A tyrosine lies on one β-strand of the target, offering a binder both a flat ring and a hydroxyl group, with a phenylalanine and several charged residues nearby. The target is LptC, the periplasmic protein of the lipopolysaccharide export ABC transporter, from Cytophagales, and the sequence may cover just one domain. All structures and binding effects described here are computed, and none has been measured.

Target sequence: MREAEHVEMFYSEAQVVKVKMLADLVYEFQNGDREFPKGIYLEFFDETGNLSSTLRANHAYYFKNEDQWRARGKVEVINLAKNEQLNTEELFWRPTKEEIHTESFVTIRMQNEVIYGEGLEAKQDMSSYTIKKPQGEFTIEENETPR

Starting 74-residue minibinder: MKIEAEIDEENKILNVYVTKESDELDDDEESELGKEMNEYIKIAKEKKLILRLFEFVDGENPSASLRVKLLLVV

The binder's first helix runs across the target's Lys74, Asn87, Glu89, Phe105, Thr107 and Arg109, while its third and fourth strands meet that tyrosine, Tyr116. Every substitution is made in the binder, on the template, meaning the best design so far.

The first design has glutamine in place of Glu6, histidine in place of Lys45, leucine in place of Val68 and aspartate in place of Val73, and is predicted to impair binding. At helix position 45, a salt bridge to the target's Glu118 becomes a hydrogen bond. Positions 68 and 73 lose their faint contacts, position 6 has none, and the binder shifts. The lost charge pair may matter, but it is not tested alone.

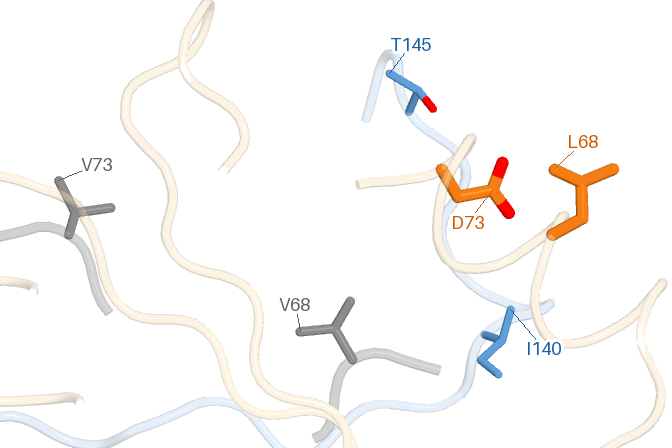
Leucine in place of Val68 and aspartate in place of Val73 near target Ile140 and Thr145, with the old binder overlaid on the new pose, old side chains gray, new ones orange and target residues blue. Dashes in these pictures mark polar contacts in a single prediction; the text follows the consensus of the predictions, so the two can differ.

Valine in place of Leu25, glutamine in place of Glu30, arginine in place of Asn38 and phenylalanine in place of Leu53 are together computed to be very unfavorable. No reliable pose emerges. In the template, Glu30 pairs with the target's Arg109, a salt bridge that neutral glutamine cannot make, and Asn38 hydrogen-bonds to the backbone of target Phe105. Disturbing either helix contact could contribute.

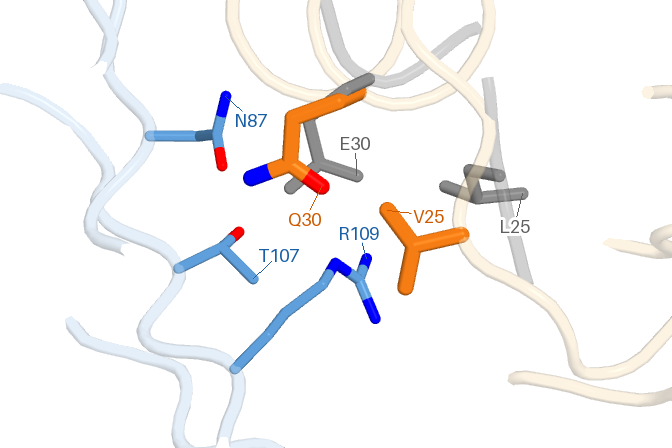
Glutamine in place of Glu30 and valine in place of Leu25, overlaid on the earlier pose beside target Asn87, Thr107 and Arg109.

Aspartate in place of Glu30, on its own, is predicted to impair binding severely. The binder cannot be placed with confidence, although the charge is unchanged. Glu30 also lies against the target's Asn87 and hydrogen-bonds to its Thr107, so the fit of the side chain seems to matter beyond its charge.

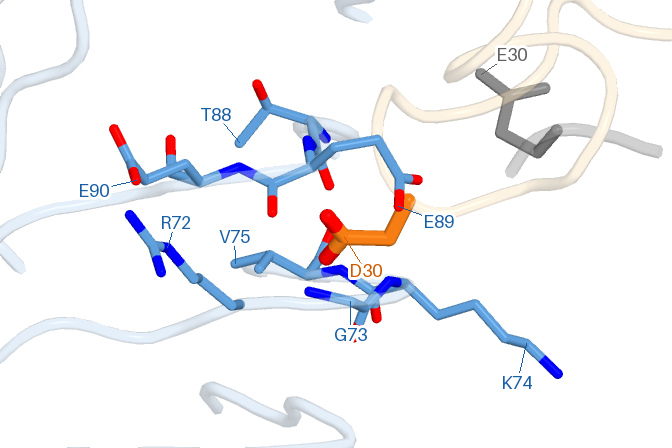
Aspartate in place of Glu30, overlaid on the earlier pose, with target Lys74, Glu89 and their neighbors.

With tryptophan in place of Phe56 and tyrosine in place of each of Ala64, Arg67 and Lys69, the computed effect is strongly unfavorable. The docking becomes uncertain. Positions 56 and 64 have no lasting target contact in the template, but Arg67 and Lys69 both pair with the target's Glu137. Removing those charges, or crowding in so many rings, may be responsible.

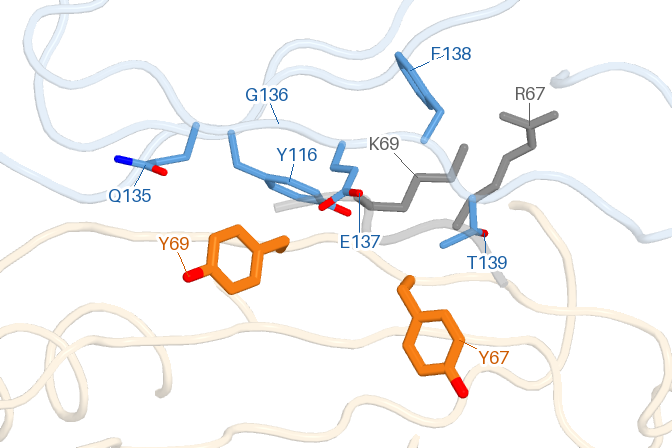
Tyrosines in place of Arg67 and Lys69, near target Tyr116 and Glu137.

Aspartate in place of Glu30 returns alongside phenylalanine in place of Lys35, isoleucine in place of Ser65 and glutamate in place of Leu71, and the set is predicted to impair binding. This time there is a pose to read. Asp30 keeps the salt bridge to target Arg109 but loses target Thr107, and Phe35 only grazes target Glu89, where lysine packed. Ile65 and Glu71 settle on the target's Thr139 and Phe138, apparently without making up the difference.

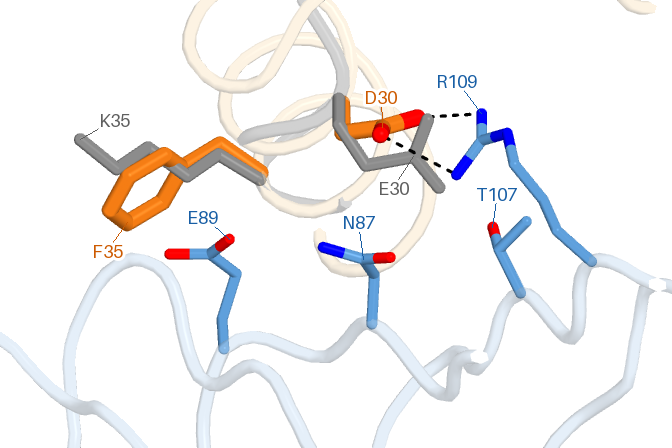
Aspartate in place of Glu30 and phenylalanine in place of Lys35, with target Asn87, Glu89, Thr107 and Arg109.

The next design carries glutamate in place of Asp27, serine in place of Asn38, proline in place of Glu55 and aspartate in place of Ser65, and is computed to be highly unfavorable. It has no dependable pose. Serine may be too short for the hydrogen bond Asn38 makes, and proline cannot reproduce the one from Glu55 to target Tyr116. Proline also lacks the backbone NH that strands use for pairing.

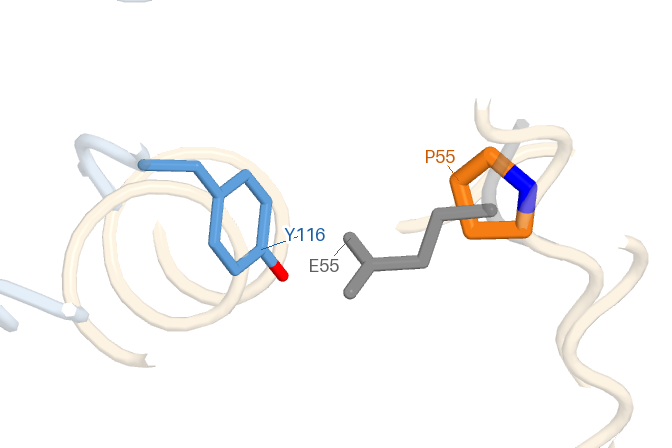
Proline in place of Glu55, overlaid on the earlier pose beside target Tyr116.

Methionine in place of Glu55 is predicted to impair binding. The new side chain still rests on the target's Tyr116 and reaches its Glu137, but the hydrogen bond is gone. The binder shifts, drawing its Lys69 off the tyrosine. Since methionine is about as long as glutamate, the missing carboxylate is the likely cause.

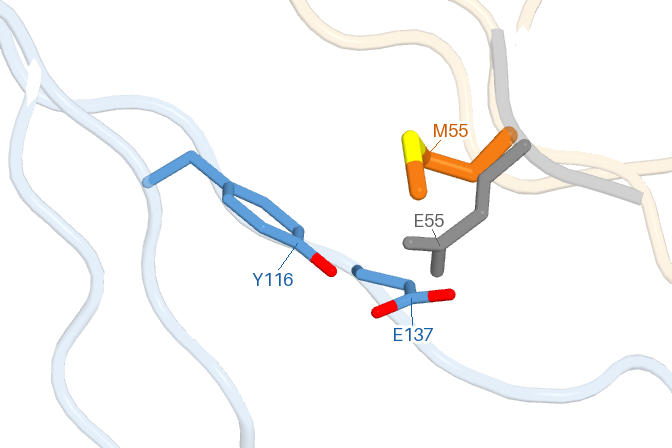
Methionine in place of Glu55, with target Tyr116 and Glu137 and the old binder overlaid on the new pose.

Combining serine in place of Asn38, tyrosine in place of Glu55, phenylalanine in place of Leu66 and glycine in place of Leu72 is computed to be very unfavorable. No convincing pose is found. The same two hydrogen-bonding positions are altered again, and glycine removes a side chain that lay against target Glu118. Their separate effects cannot be told apart.

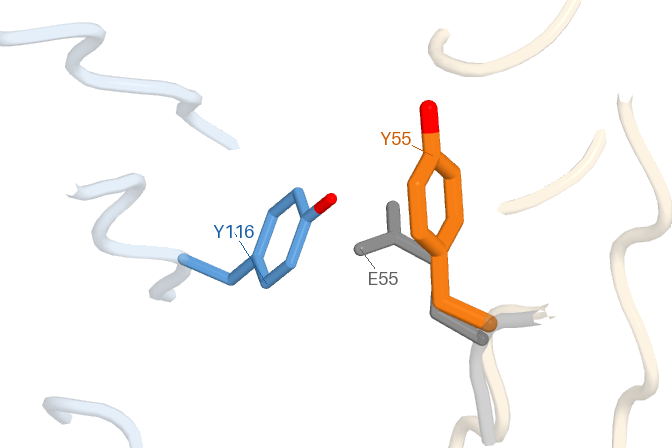
Tyrosine in place of Glu55, overlaid on the earlier pose beside target Tyr116.

Glutamate in place of Asp27, asparagine in place of Phe56, valine in place of Leu66 and phenylalanine in place of Leu70 are together predicted to improve binding. On the fourth strand, Phe70 keeps the leucine's contacts with target Phe105 and Tyr116 and extends to Gly117. Glycine has no side chain, so it can leave room for a broad ring. Glu27 brushes target Lys74, while positions 56 and 66 stay out of contact. Phe70 is a plausible source of the gain, though it is not isolated. This design becomes the template, with all four substitutions.

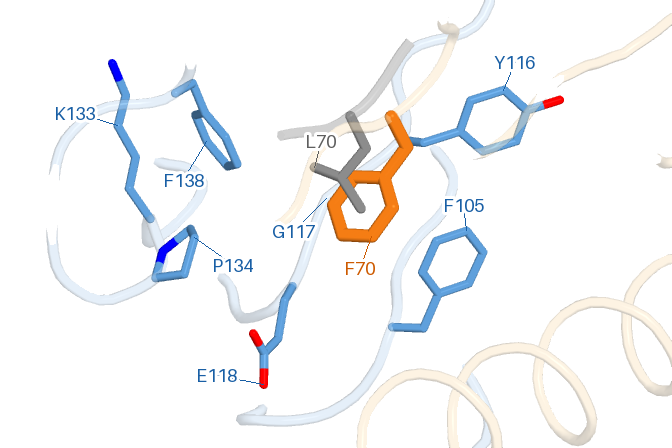
Phenylalanine in place of Leu70, among target Phe105, Tyr116, Gly117 and Glu118.

Threonine in place of Glu30 is computed to be favorable. Thr30 packs against the target's Asn87 and Thr107 and hydrogen-bonds to Arg109, replacing the salt bridge. Elsewhere, the binder's Leu33 meets target Tyr116 and its Phe70 reaches target Glu118. Shortness alone therefore cannot explain the aspartate result. Threonine's methyl and hydroxyl groups seem to supply both packing and a polar partner, where aspartate lost touch with Thr107. Thr30 joins the template.

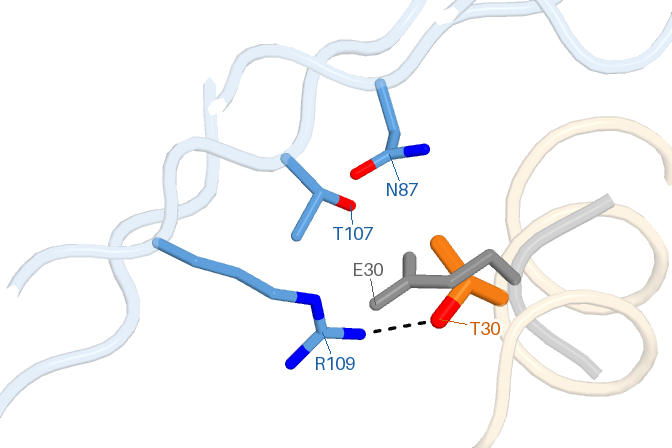
Threonine in place of Glu30, with target Asn87, Thr107 and Arg109.

One residue along the helix, tyrosine in place of Ser31 is predicted to impair binding greatly. It still touches the target's Lys74 but gives up serine's hydrogen bond to Glu89. Although the binder's Val68 gains contacts with target Phe138 and Ile140, they do not compensate. This spot appears to need a hydroxyl held close to the helix.

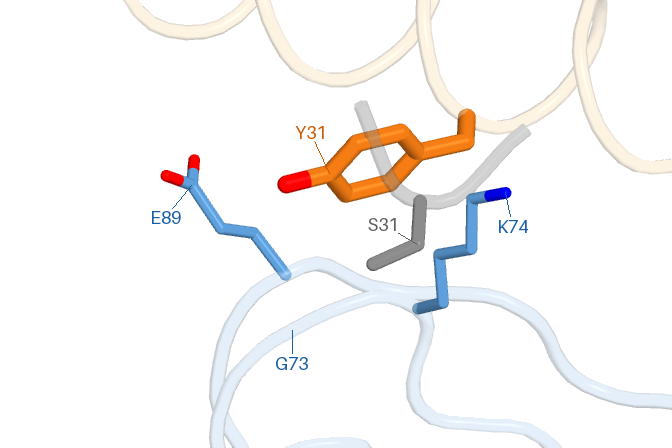
Tyrosine in place of Ser31, with target Gly73, Lys74 and Glu89.

A design with lysine in place of each of Ser31, Asn38 and Ile41, plus leucine in place of Phe70, is computed to be strongly unfavorable. Its position on the target is unresolved. The lysines replace two hydrogen-bonding residues and a hydrophobic one that covers target Phe105, where burying a charge would be costly. With so much changed, the result says little about Phe70 itself.

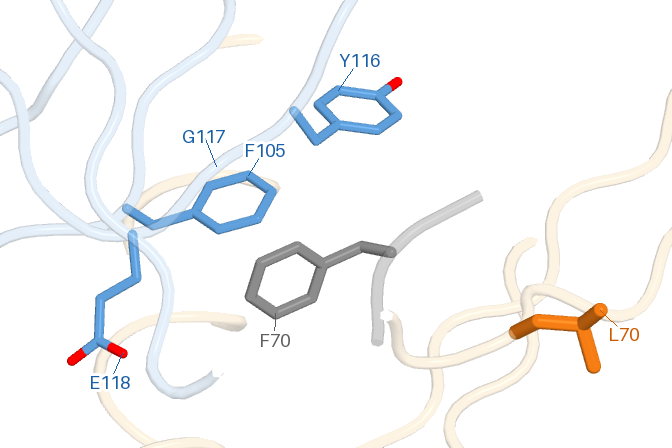
Leucine in place of Phe70, overlaid on the earlier pose with target Phe105, Tyr116, Gly117 and Glu118.

Proline in place of Glu55, now alone, is predicted to impair binding. It touches target Tyr116 without a hydrogen bond, and the pose moves. The binder's Lys69 leaves the tyrosine, and its Phe70 loses target Phe105 and Gly117. Glu55 may thus help hold neighboring contacts in position.

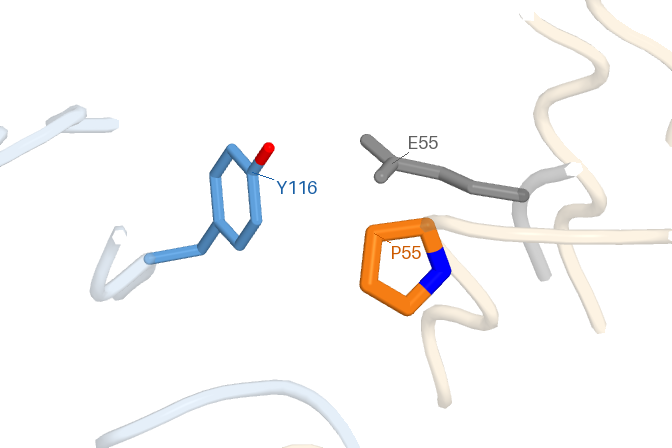
Proline in place of Glu55, beside target Tyr116.

Lysine in place of Glu27, arginine in place of Leu33, aspartate in place of Asn38 and aspartate in place of Glu55 are computed to be very unfavorable as a group. No trustworthy pose results. Lys27 might relieve repulsion from target Glu76, but Arg33 puts a charge where leucine packed on target Tyr116. Asp38 lacks asparagine's hydrogen-bond donor, and Asp55 may fall short of the tyrosine.

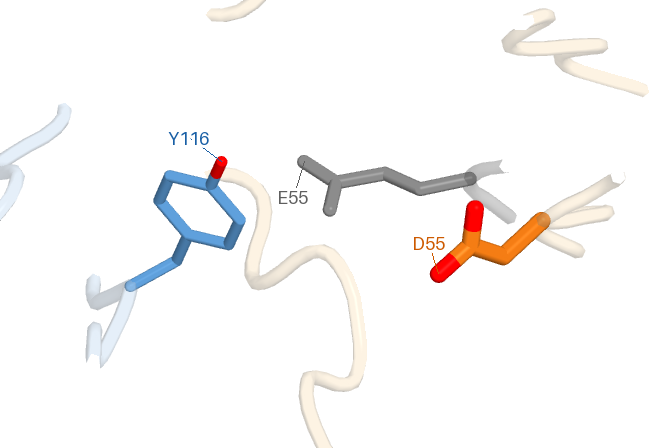
Aspartate in place of Glu55, overlaid on the earlier pose beside target Tyr116.

Threonine in place of Ser63 is predicted to leave binding essentially unchanged. Neither side chain makes lasting contact with the target from this loop, and the template keeps serine.

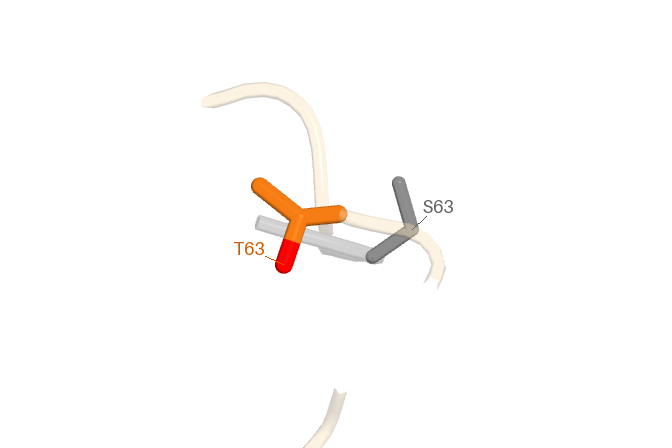
Threonine in place of Ser63, with the old binder overlaid on the new pose and no target residue close enough to draw.

On the current template, methionine in place of Glu55 is computed to be highly unfavorable. As before, packing on target Tyr116 and Glu137 comes without the hydrogen bond, and the binder shifts, pulling its Lys69 away. This time its Phe70 also loses target Glu118.

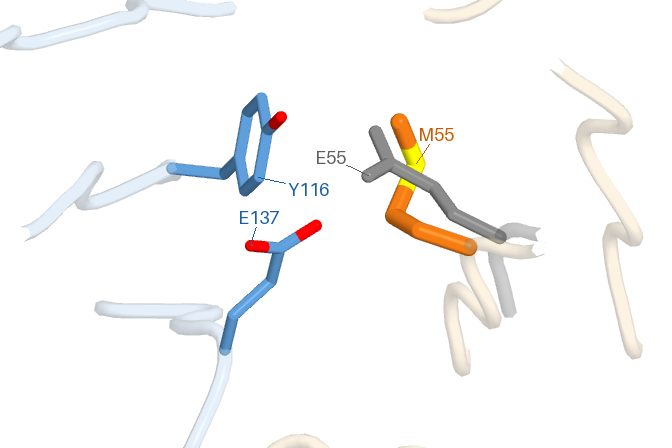
Methionine in place of Glu55, with target Tyr116 and Glu137 and the old binder overlaid on the new pose.

Arginine in place of Glu55 is predicted to impair binding sharply. Despite its length and polarity, it only skims target Tyr116, and the binder's Phe70 again loses target Glu118. Arginine donates hydrogen bonds whereas glutamate accepts them, so these results together suggest that the tyrosine's hydroxyl favors an acceptor at the right distance.

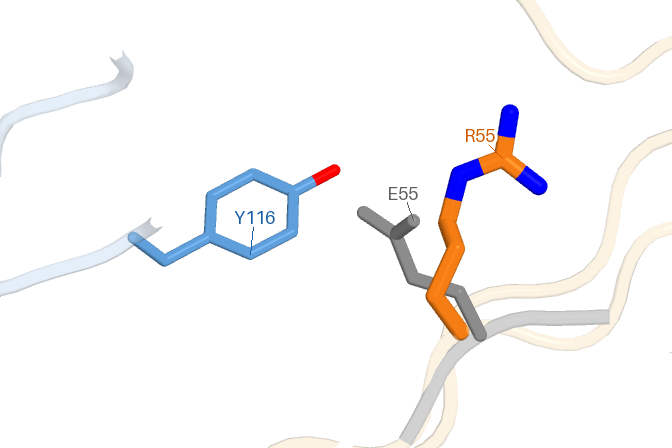
Arginine in place of Glu55 beside target Tyr116, with the old binder overlaid on the new pose.

With glutamine in place of Leu25, proline in place of Asp28, phenylalanine in place of Leu33 and phenylalanine in place of Leu72, the design is computed to be very unfavorable. The binder adopts a different pose, in which its Phe72 meets the target's Arg2 and Arg34. Positions 25, 28 and 33 lose contact, including Asp28's salt bridge to target Lys74. Which substitution drives the move is unclear.

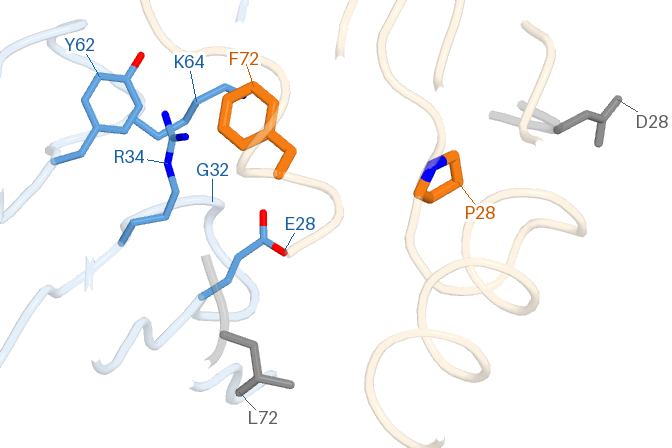
Phenylalanine in place of Leu72 and proline in place of Asp28, near target Glu28, Arg34, Tyr62 and Lys64, with the old binder overlaid on the new pose.

The best design overall carries Glu27, Thr30, Asn56, Val66 and Phe70. It is predicted to bind far better than the starting design, and its interface is modelled with confidence.

Final sequence: MKIEAEIDEENKILNVYVTKESDELDEDETSELGKEMNEYIKIAKEKKLILRLFENVDGENPSASVRVKFLLVV

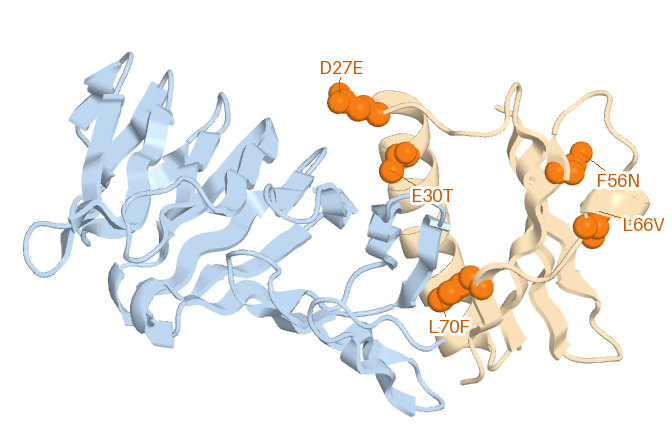
The final complex, with the target pale blue, the binder pale orange and side chains that differ from the start as orange spheres.

The predictions favor a binder that covers the target's Phe105 and Tyr116 with hydrophobic side chains: Leu33, Met37, Ile41, Leu53 and Phe70, whose ring also spans target Gly117. Around this patch, single substitutions support glutamate at binder position 55 for target Tyr116, a small hydroxyl at 31 for target Glu89, and threonine at 30 for target Asn87, Thr107 and Arg109. The binder's Asn38 hydrogen bond and the salt bridges from its Asp28 and Lys45 to target Lys74 and Glu118 also look worth keeping, though these positions change only in combinations. The predictions argue against aspartate at 30, a bulky ring at 31, and trading the carboxylate at 55 for a nonpolar or positive side chain.